# Mutating a nanobody against a DUF6292 protein

Our target is a DUF6292 domain-containing protein from Amycolatopsis.

Target sequence: MDIDDSTPQWRRLCHYVSEVAVAVGVGPEACCCSPDTRANAYIAVEHRIPRYAERDVALLWDEENGWAVAVETGCGEDLLVLHYLDGEITPAPDVVADFLDSVVLSTPAATPHPIG

Starting nanobody, numbered sequentially along the chain: QVQLQESGGGLVMTGGSLRLSCAVSGRIFSRDTIAWFRQAPGKEREFVSGMSWSDGSTYSADSVKDRFTISRDKTKNTVYLQMNSLKPEDTAVYYCAALTLIGGRIIYDPEFYLYWGQGTQVTVSS

In silico complex, binder last:
């Protein structure tokens, strides 16, 4: 779906993203919605993932894939996606909050590294 | 959330060729990177060659860029590593690995690859 920033659909998406932001404990200043060719959104969260403890964590959303948890790689603007939320593209905000918590708690400390 | 299975390893003479396959199953995203790594005995894993799933762009390590080619068959969800002019120093366990990256660069550091295959042994004899 192409969304430009002047449509009611765009405003509904931005409101939804702000509700998710509240559910994960951050304000609207942590959110960014983009109306590019494909709608997408970003929420900077305060959670930390033990394996990547020094890296900033974000929730990402796009209209094809729904929500994901990601970490900053420290190089440019690259974001490493750790896990996508299965199911609905726009689930209730508390479902997204629970997903974030589960990724934080269940992300393995060890990399998926082959034993050398 | 992908699963990776390598095949095609074996014993080959110096100067020979081998083609490794990496079958990819599960959910594949356009932003996925599929890469080959290798680990020789007593050494750390090193990047060999990688490919962005969306546009097919590739990068190879300098030590192999003239001899190894990464490719894919999207209809079979398979990534290949064609290895030509093999040398004894190419002897290693070869791993297929994957990550999803917003930004599109090929990442060389194995710590960022979240999904790994079991590995396939390549042995190059003199």
């Amino acid at each position: 779906m192409d969304i430009d920033d002047s449509t009611p659909q765009w405003r509904r998406l931005c409101h939804y993203v702000s509700e998710v932001a509240v559910a994960v404990g951050v304000g609207p200043e942590a959110c960014c919605c983009s109306p590019d060719t494909r709608a997408n959104a970003y929420i900077a969260v305060e959670h930390r993932i033990p394996r990547y403890a020094e890296r900033d964590v974000a929730l990402l959303w796009d209209e094809e894939n729904g929500w994901a948890v990601a970490v900053e790689t420290g190089c440019g603007e690259d974001l490493l996606v750790l896990h996508y939320l299965d199911g609905e593209i726009t689930p209730a905000p508390d479902v997204v909050a629970d997903f974030l918590d589960s990724v934080v708690l269940s992300t393995p400390a060890a990399t998926p590294h082959p034993i050398g | 959330q992908v699963q990776l299975q390598e095949s095609g390893g074996g014993l080959v003479m110096t100067g020979g060729s081998l083609r490794l396959s990496c079958a990819v199953s599960g959910r594949i995203f356009s932003r996925d990177t599929i890469a080959w790594f290798r680990q020789a005995p007593g050494k750390e894993r090193e990047f060999v060659s990688g490919m962005s799933w969306s546009d097919g762009s590739t990068y190879s390590a300098d030590s192999v860029k003239d001899r190894f080619t990464i490719s894919r068959d999207k209809t079979k969800n398979t990534v290949y590593l064609q290895m030509n002019s093999l040398k004894p120093e190419d002897t290693a366990v070869y791993y297929c690995a994957a990550l999803t990256l917003i930004g599109g660069r090929i990442i060389y550091d194995p710590e960022f690859y979240l999904y790994w295959g079991q590995g396939t042994q390549v042995t190059v004899s003199s």

Every structure here, and every gain, loss or lack of change, is a computational estimate rather than a measurement.

## Ile102Asn

We begin in the nanobody's CDR3 with Ile102Asn, and the modelled interaction gets weaker. Isoleucine makes a backbone-to-backbone hydrogen bond with target Leu79 and packs against target Leu79 and Val81. With asparagine, the complex cannot be modelled reliably. A polar amide probably suits this greasy strand poorly.

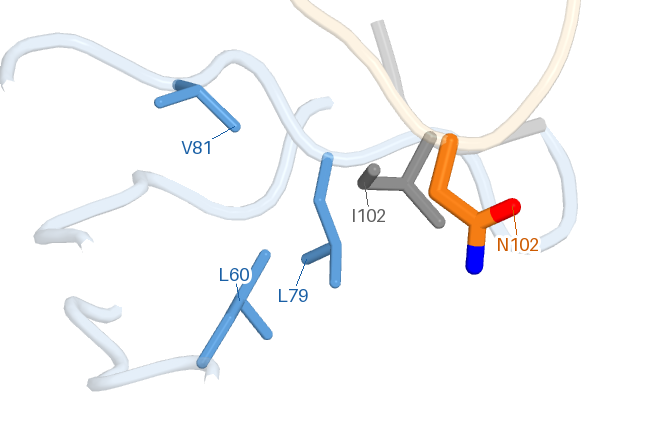
Ile102Asn beside target Leu60, Leu79 and Val81, with the old side chain gray, the new one orange and target residues blue. Here and below, any dashes link polar atoms that lie close in one sampled model; the text follows the consensus of the predictions, so the two can differ.

## Arg105Thr

Arg105Thr, also in CDR3, is predicted to stabilize the complex. Arginine lies against target Cys75 and forms a salt bridge with Asp78; threonine hydrogen-bonds to that aspartate instead. Perhaps a short polar group serves it with less flexibility to give up. This variant becomes the current lead.

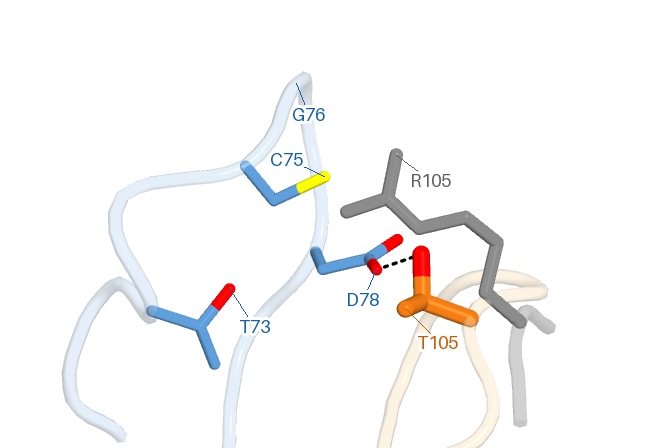
Arg105Thr with target Thr73, Cys75, Gly76 and Asp78.

## Thr100Leu

For Thr100Leu, the predicted effect is negative. This CDR3 threonine pairs its backbone with target Val81 and packs against it. The leucine variant has no dependable placement, so contacts cannot tell us why. We keep threonine.

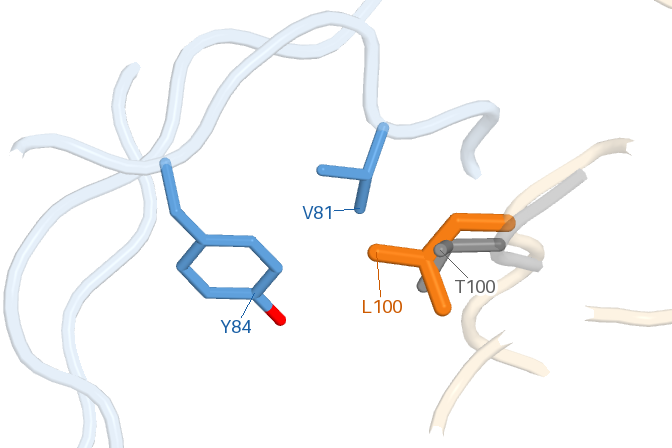
Thr100Leu with target Val81 and Tyr84.

## Ser30Lys

In CDR1, Ser30Lys leaves the modelled interaction about the same. Serine has no lasting target contact, and lysine merely comes near the like-charged target Arg38. The current lead stands.

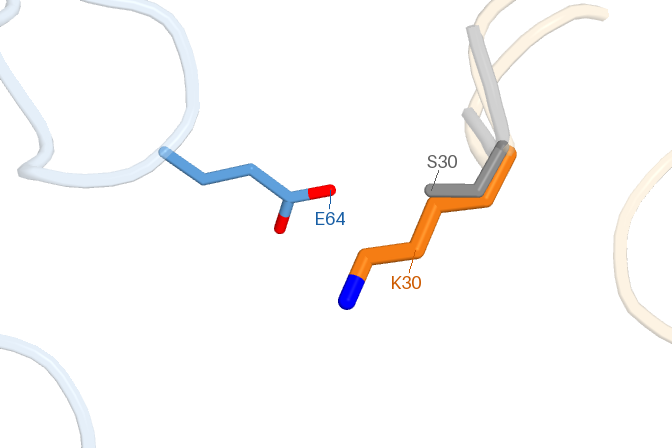
Ser30Lys near target Glu64.

## Ile102Val and Gly104Arg

Together, Ile102Val and Gly104Arg have a neutral predicted effect and are not kept. Valine preserves the backbone bond to target Leu79 and packs on Leu60 instead of Val81, consistent with this position accepting a branched hydrophobe. Arginine only grazes target Asp78, losing glycine's backbone hydrogen bond to it.

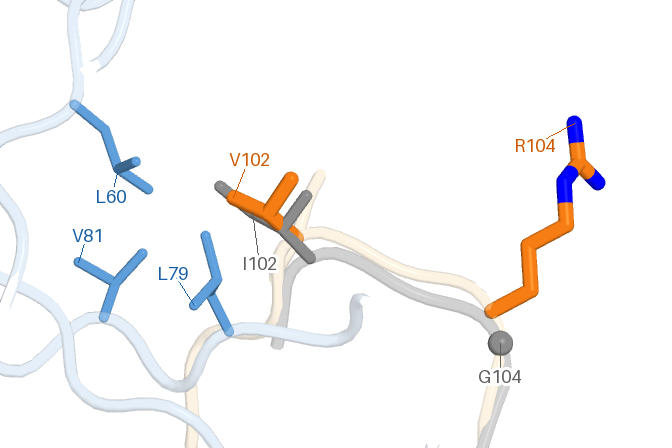
Ile102Val and Gly104Arg with target Leu60, Leu79 and Val81.

## Gly103Lys, Phe112Ile and Tyr115Trp

Combining Gly103Lys, Phe112Ile and Tyr115Trp in CDR3 gives an equally good predicted binder. Lysine reaches the target's Gly76 backbone and acidic Glu77 and Asp78. Isoleucine keeps phenylalanine's packing on target Leu80 but loses Tyr52 and Arg55, while tryptophan finds no steady partner. Gains and losses may cancel, and we keep none of these mutations.

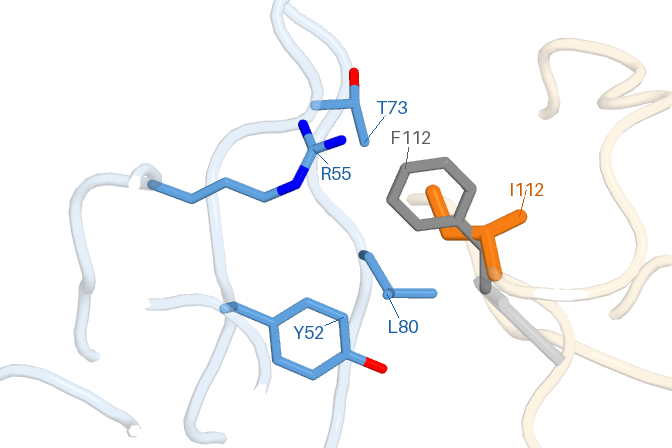
Phe112Ile with target Tyr52, Arg55, Thr73 and Leu80.

## Phe112Val and Tyr115Asn

Phe112Val with Tyr115Asn is predicted to destabilize the complex greatly. In the current lead, Phe112 rests on target Tyr52, Arg55 and Leu80, while Tyr115 brushes Leu82 and His83. The variant yields no trustworthy arrangement. Shrinking both aromatics may remove too much packing surface, though we cannot separate their effects.

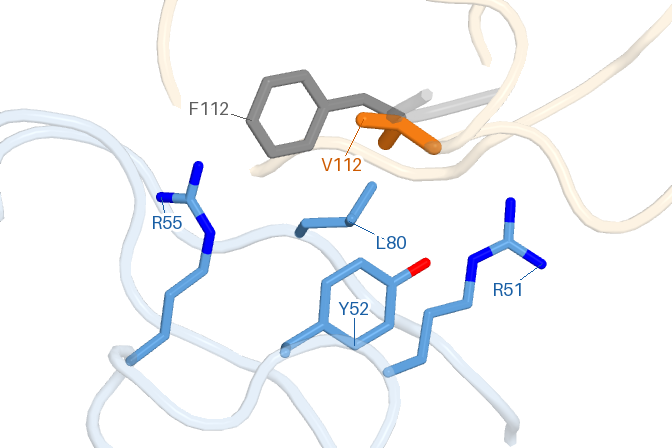
Phe112Val with target Arg51, Tyr52, Arg55 and Leu80.

## Leu101Ile

Leu101Ile makes little predicted difference. Both isomers pack against target Asp78, so moving the branch point seems unimportant at this CDR3 position. Leucine stays.

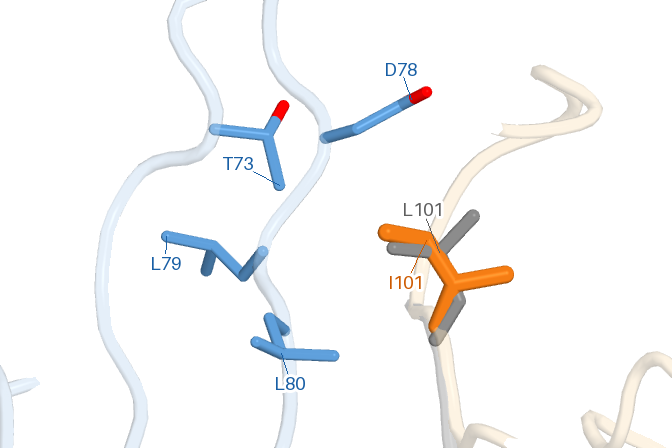
Leu101Ile with target Thr73, Asp78, Leu79 and Leu80.

## Ile107Tyr

With Ile107Tyr, the modelled interaction gets stronger. This CDR3 isoleucine has no steady contact, whereas tyrosine packs on target Thr73, Cys75 and Asp78 and hydrogen-bonds to Thr73 and Asp78. A long ring tipped with a hydroxyl plausibly supplies both the reach and the polarity this patch needs. We carry it forward.

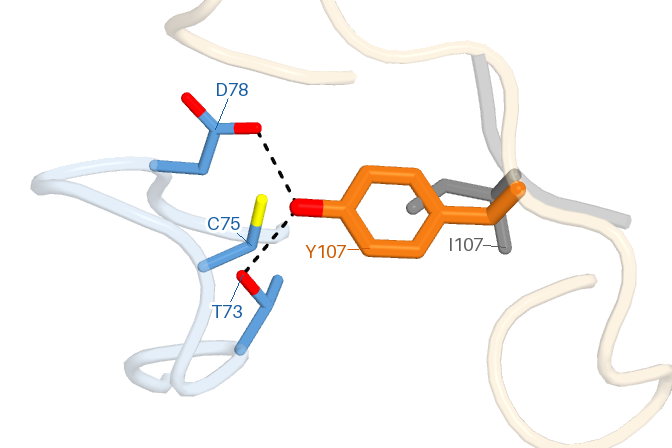
Ile107Tyr with target Thr73, Cys75 and Asp78.

## Gly103Leu, Tyr107Ile and Tyr113Phe

Gly103Leu, Tyr107Ile and Tyr113Phe make a much poorer predicted binder, with no reliable placement. The variant gives up the tyrosine we just gained, enlarges a glycine beside target Asp78, and alters a residue whose backbone bonds to target Arg51. Earlier leads tolerated Ile107, so the other mutations probably contribute. We discard all three.

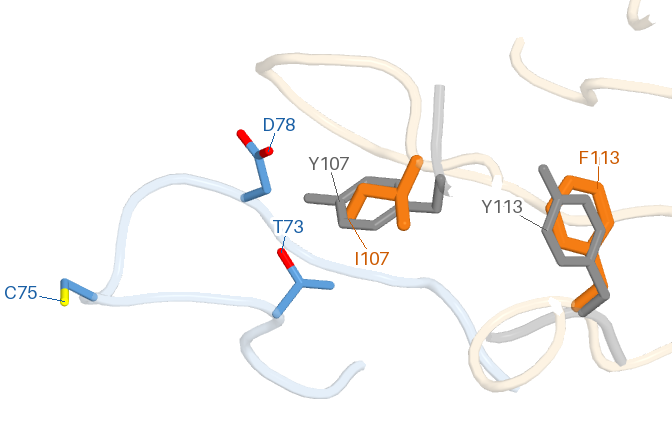
Tyr107Ile and Tyr113Phe with target Thr73, Cys75 and Asp78.

## Phe29His

Back in CDR1, the predicted effect of Phe29His is neutral. Either ring packs against target Tyr84. A salt bridge appears between nanobody Arg31 and target Asp62 without an overall gain, and the current lead is unchanged.

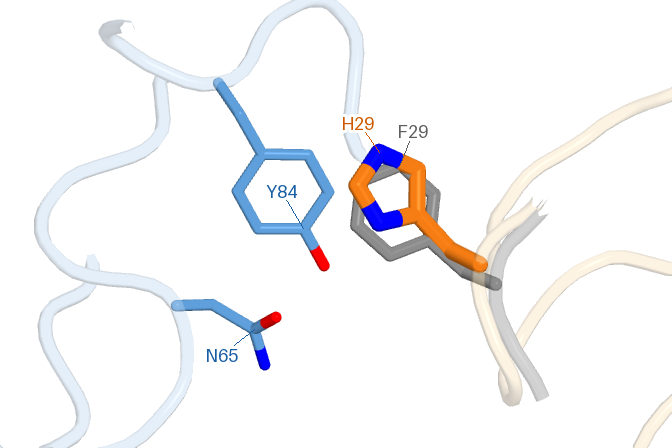
Phe29His with target Asn65 and Tyr84.

## Gly104Ser and Leu114Phe

Gly104Ser with Leu114Phe gives a better predicted binder. Serine, like glycine, only skims target Asp78. At CDR3 position 114, however, leucine packs on target Leu82 alone, while phenylalanine also reaches Arg51, Tyr52, His83 and Thr107. Nanobody Tyr115 gains a hydrogen bond to the target's Leu82 backbone. The broad ring looks the likelier cause, although this pair cannot establish that. Both mutations join the current lead.

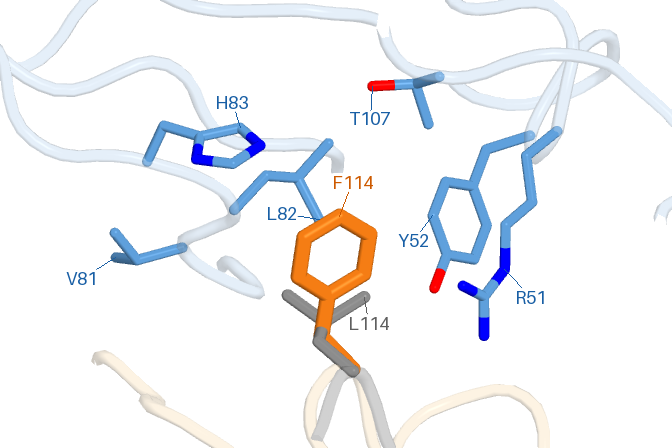
Leu114Phe with target Arg51, Tyr52, Val81, Leu82, His83 and Thr107.

## Ser30Lys, Arg31Ile and Thr100Leu

For Ser30Lys, Arg31Ile and Thr100Leu together, the predicted effect is positive. Lysine now hydrogen-bonds to target Asn65 and packs on Asn65 and Tyr84, as nanobody Phe29 lets go of both. Ile31 loses arginine's glancing contact with target Tyr84, and Leu100 retains threonine's backbone pairing and packing with target Val81.

Remember that, alone in an earlier lead, Ser30Lys was neutral and Thr100Leu negative. Context evidently matters, and no single mutation can take the credit. We keep all three.

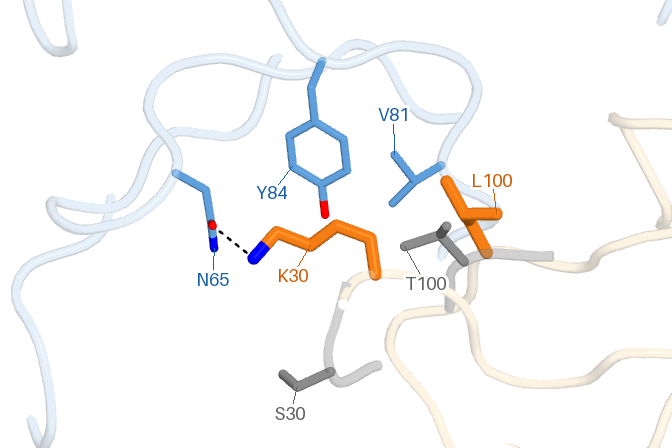
Thr100Leu and Ser30Lys with target Asn65, Val81 and Tyr84.

## Phe29Tyr

Phe29Tyr leaves the predicted stability essentially unchanged. Neither ring now holds a steady contact with the target, so the added hydroxyl apparently has little to do there. Phenylalanine stays.

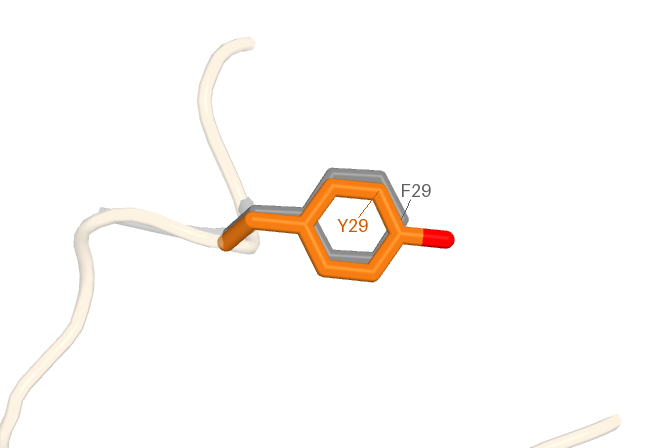
Phe29Tyr, with no target residue close enough to draw.

## Phe114Leu

When we reverse an earlier mutation with Phe114Leu, the modelled interaction gets weaker. Leucine touches target Arg51 and Leu82 but loses Tyr52, His83 and Thr107. This isolates the contribution of phenylalanine, whose ring probably fills the site more fully. We retain it.

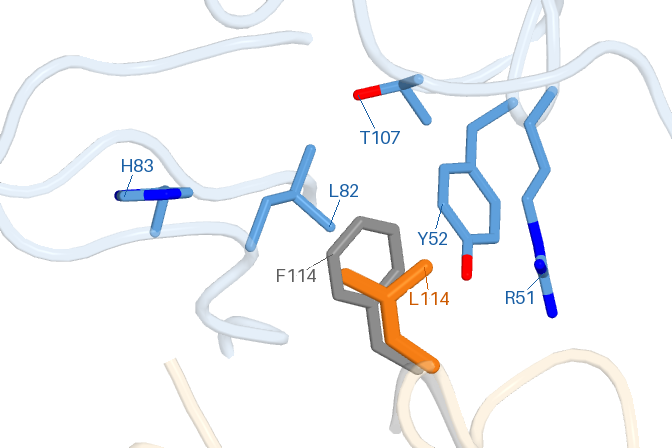
Phe114Leu with target Arg51, Tyr52, Leu82, His83 and Thr107.

## Lys30Ile, Leu101Trp and Phe114Leu

The predicted effect of Lys30Ile, Leu101Trp and Phe114Leu is strongly negative, and the nanobody's position becomes uncertain. Beyond losing the phenylalanine, isoleucine cannot make lysine's side-chain hydrogen bond to target Asn65, and tryptophan may crowd target Asp78. We cannot apportion the extra loss, and the current lead stands.

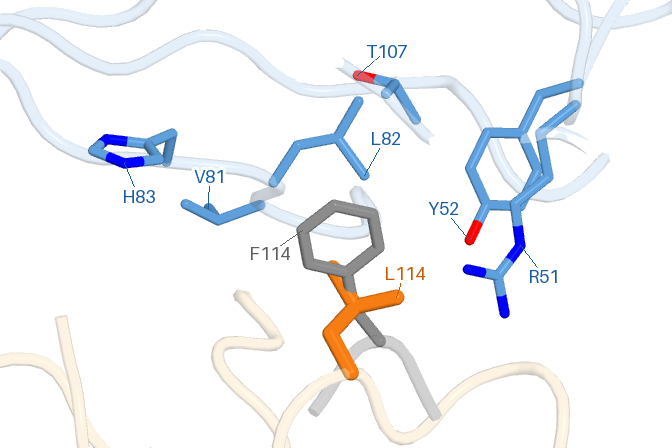
Phe114Leu with target Arg51, Tyr52, Val81, Leu82, His83 and Thr107.

## Ile102Val and Phe114Pro

Ile102Val with Phe114Pro is predicted to destabilize the complex severely. Valine keeps the backbone bond to target Leu79 but loses packing on Val81. Proline only brushes target Arg51, Leu80 and Val81, abandoning phenylalanine's broad contact. Since valine was tolerated in an earlier pair, proline is the likelier cause. Neither is kept.

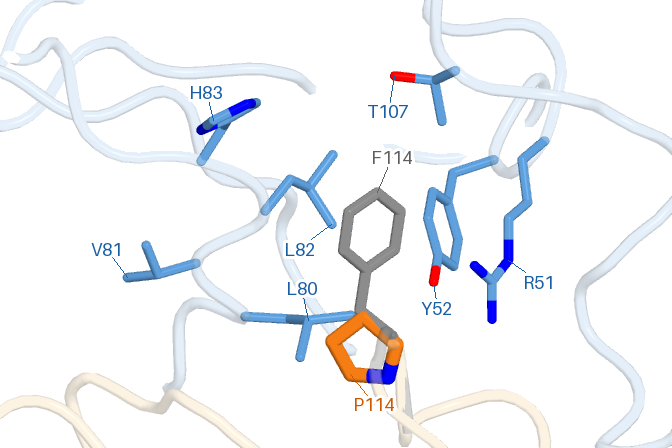
Phe114Pro with target Arg51, Tyr52, Leu80, Val81, Leu82, His83 and Thr107.

## The final design and what this target wants

The best design carries Ser30Lys, Arg31Ile, Thr100Leu, Gly104Ser, Arg105Thr, Ile107Tyr and Leu114Phe. It is a far better predicted binder than the starting nanobody, with a confidently modelled interface.

Final sequence: QVQLQESGGGLVMTGGSLRLSCAVSGRIFKIDTIAWFRQAPGKEREFVSGMSWSDGSTYSADSVKDRFTISRDKTKNTVYLQMNSLKPEDTAVYYCAALLLIGSTIYYDPEFYFYWGQGTQVTVSS

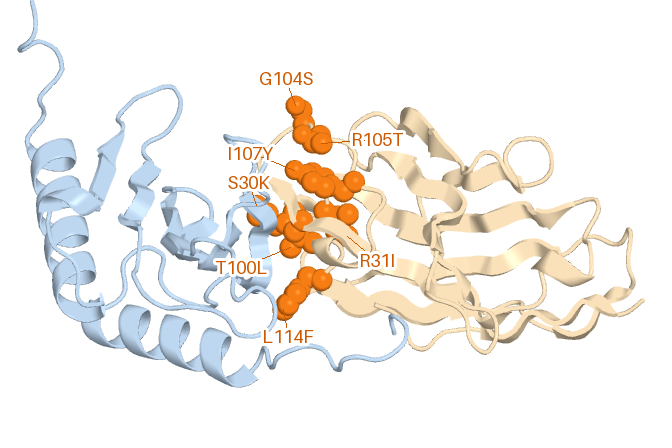
The final complex, with the target pale blue, the nanobody pale orange and side chains that differ from the start as orange spheres.

So what do the predictions favor? They favor a CDR3 that pairs its backbone, at positions 100 and 102, with the target strand at Val81 and Leu79, and a branched hydrophobe at 102. Around target Asp78, they favor threonine at nanobody position 105 and a tyrosine at 107 that also reaches target Thr73. At 114, they favor a phenylalanine spanning target Arg51, Tyr52, Leu82, His83 and Thr107.

Nanobody Glu111 and Phe112 add support at target Arg55. In CDR1, Lys30 engages target Asn65 and Tyr84, though its predicted benefit appears only in combination, as does that of Leu100. Position 29 accepts the different rings tried.

The predictions argue against asparagine at 102, against leucine or proline at 114, and against shrinking the aromatics at 112 and 115 together.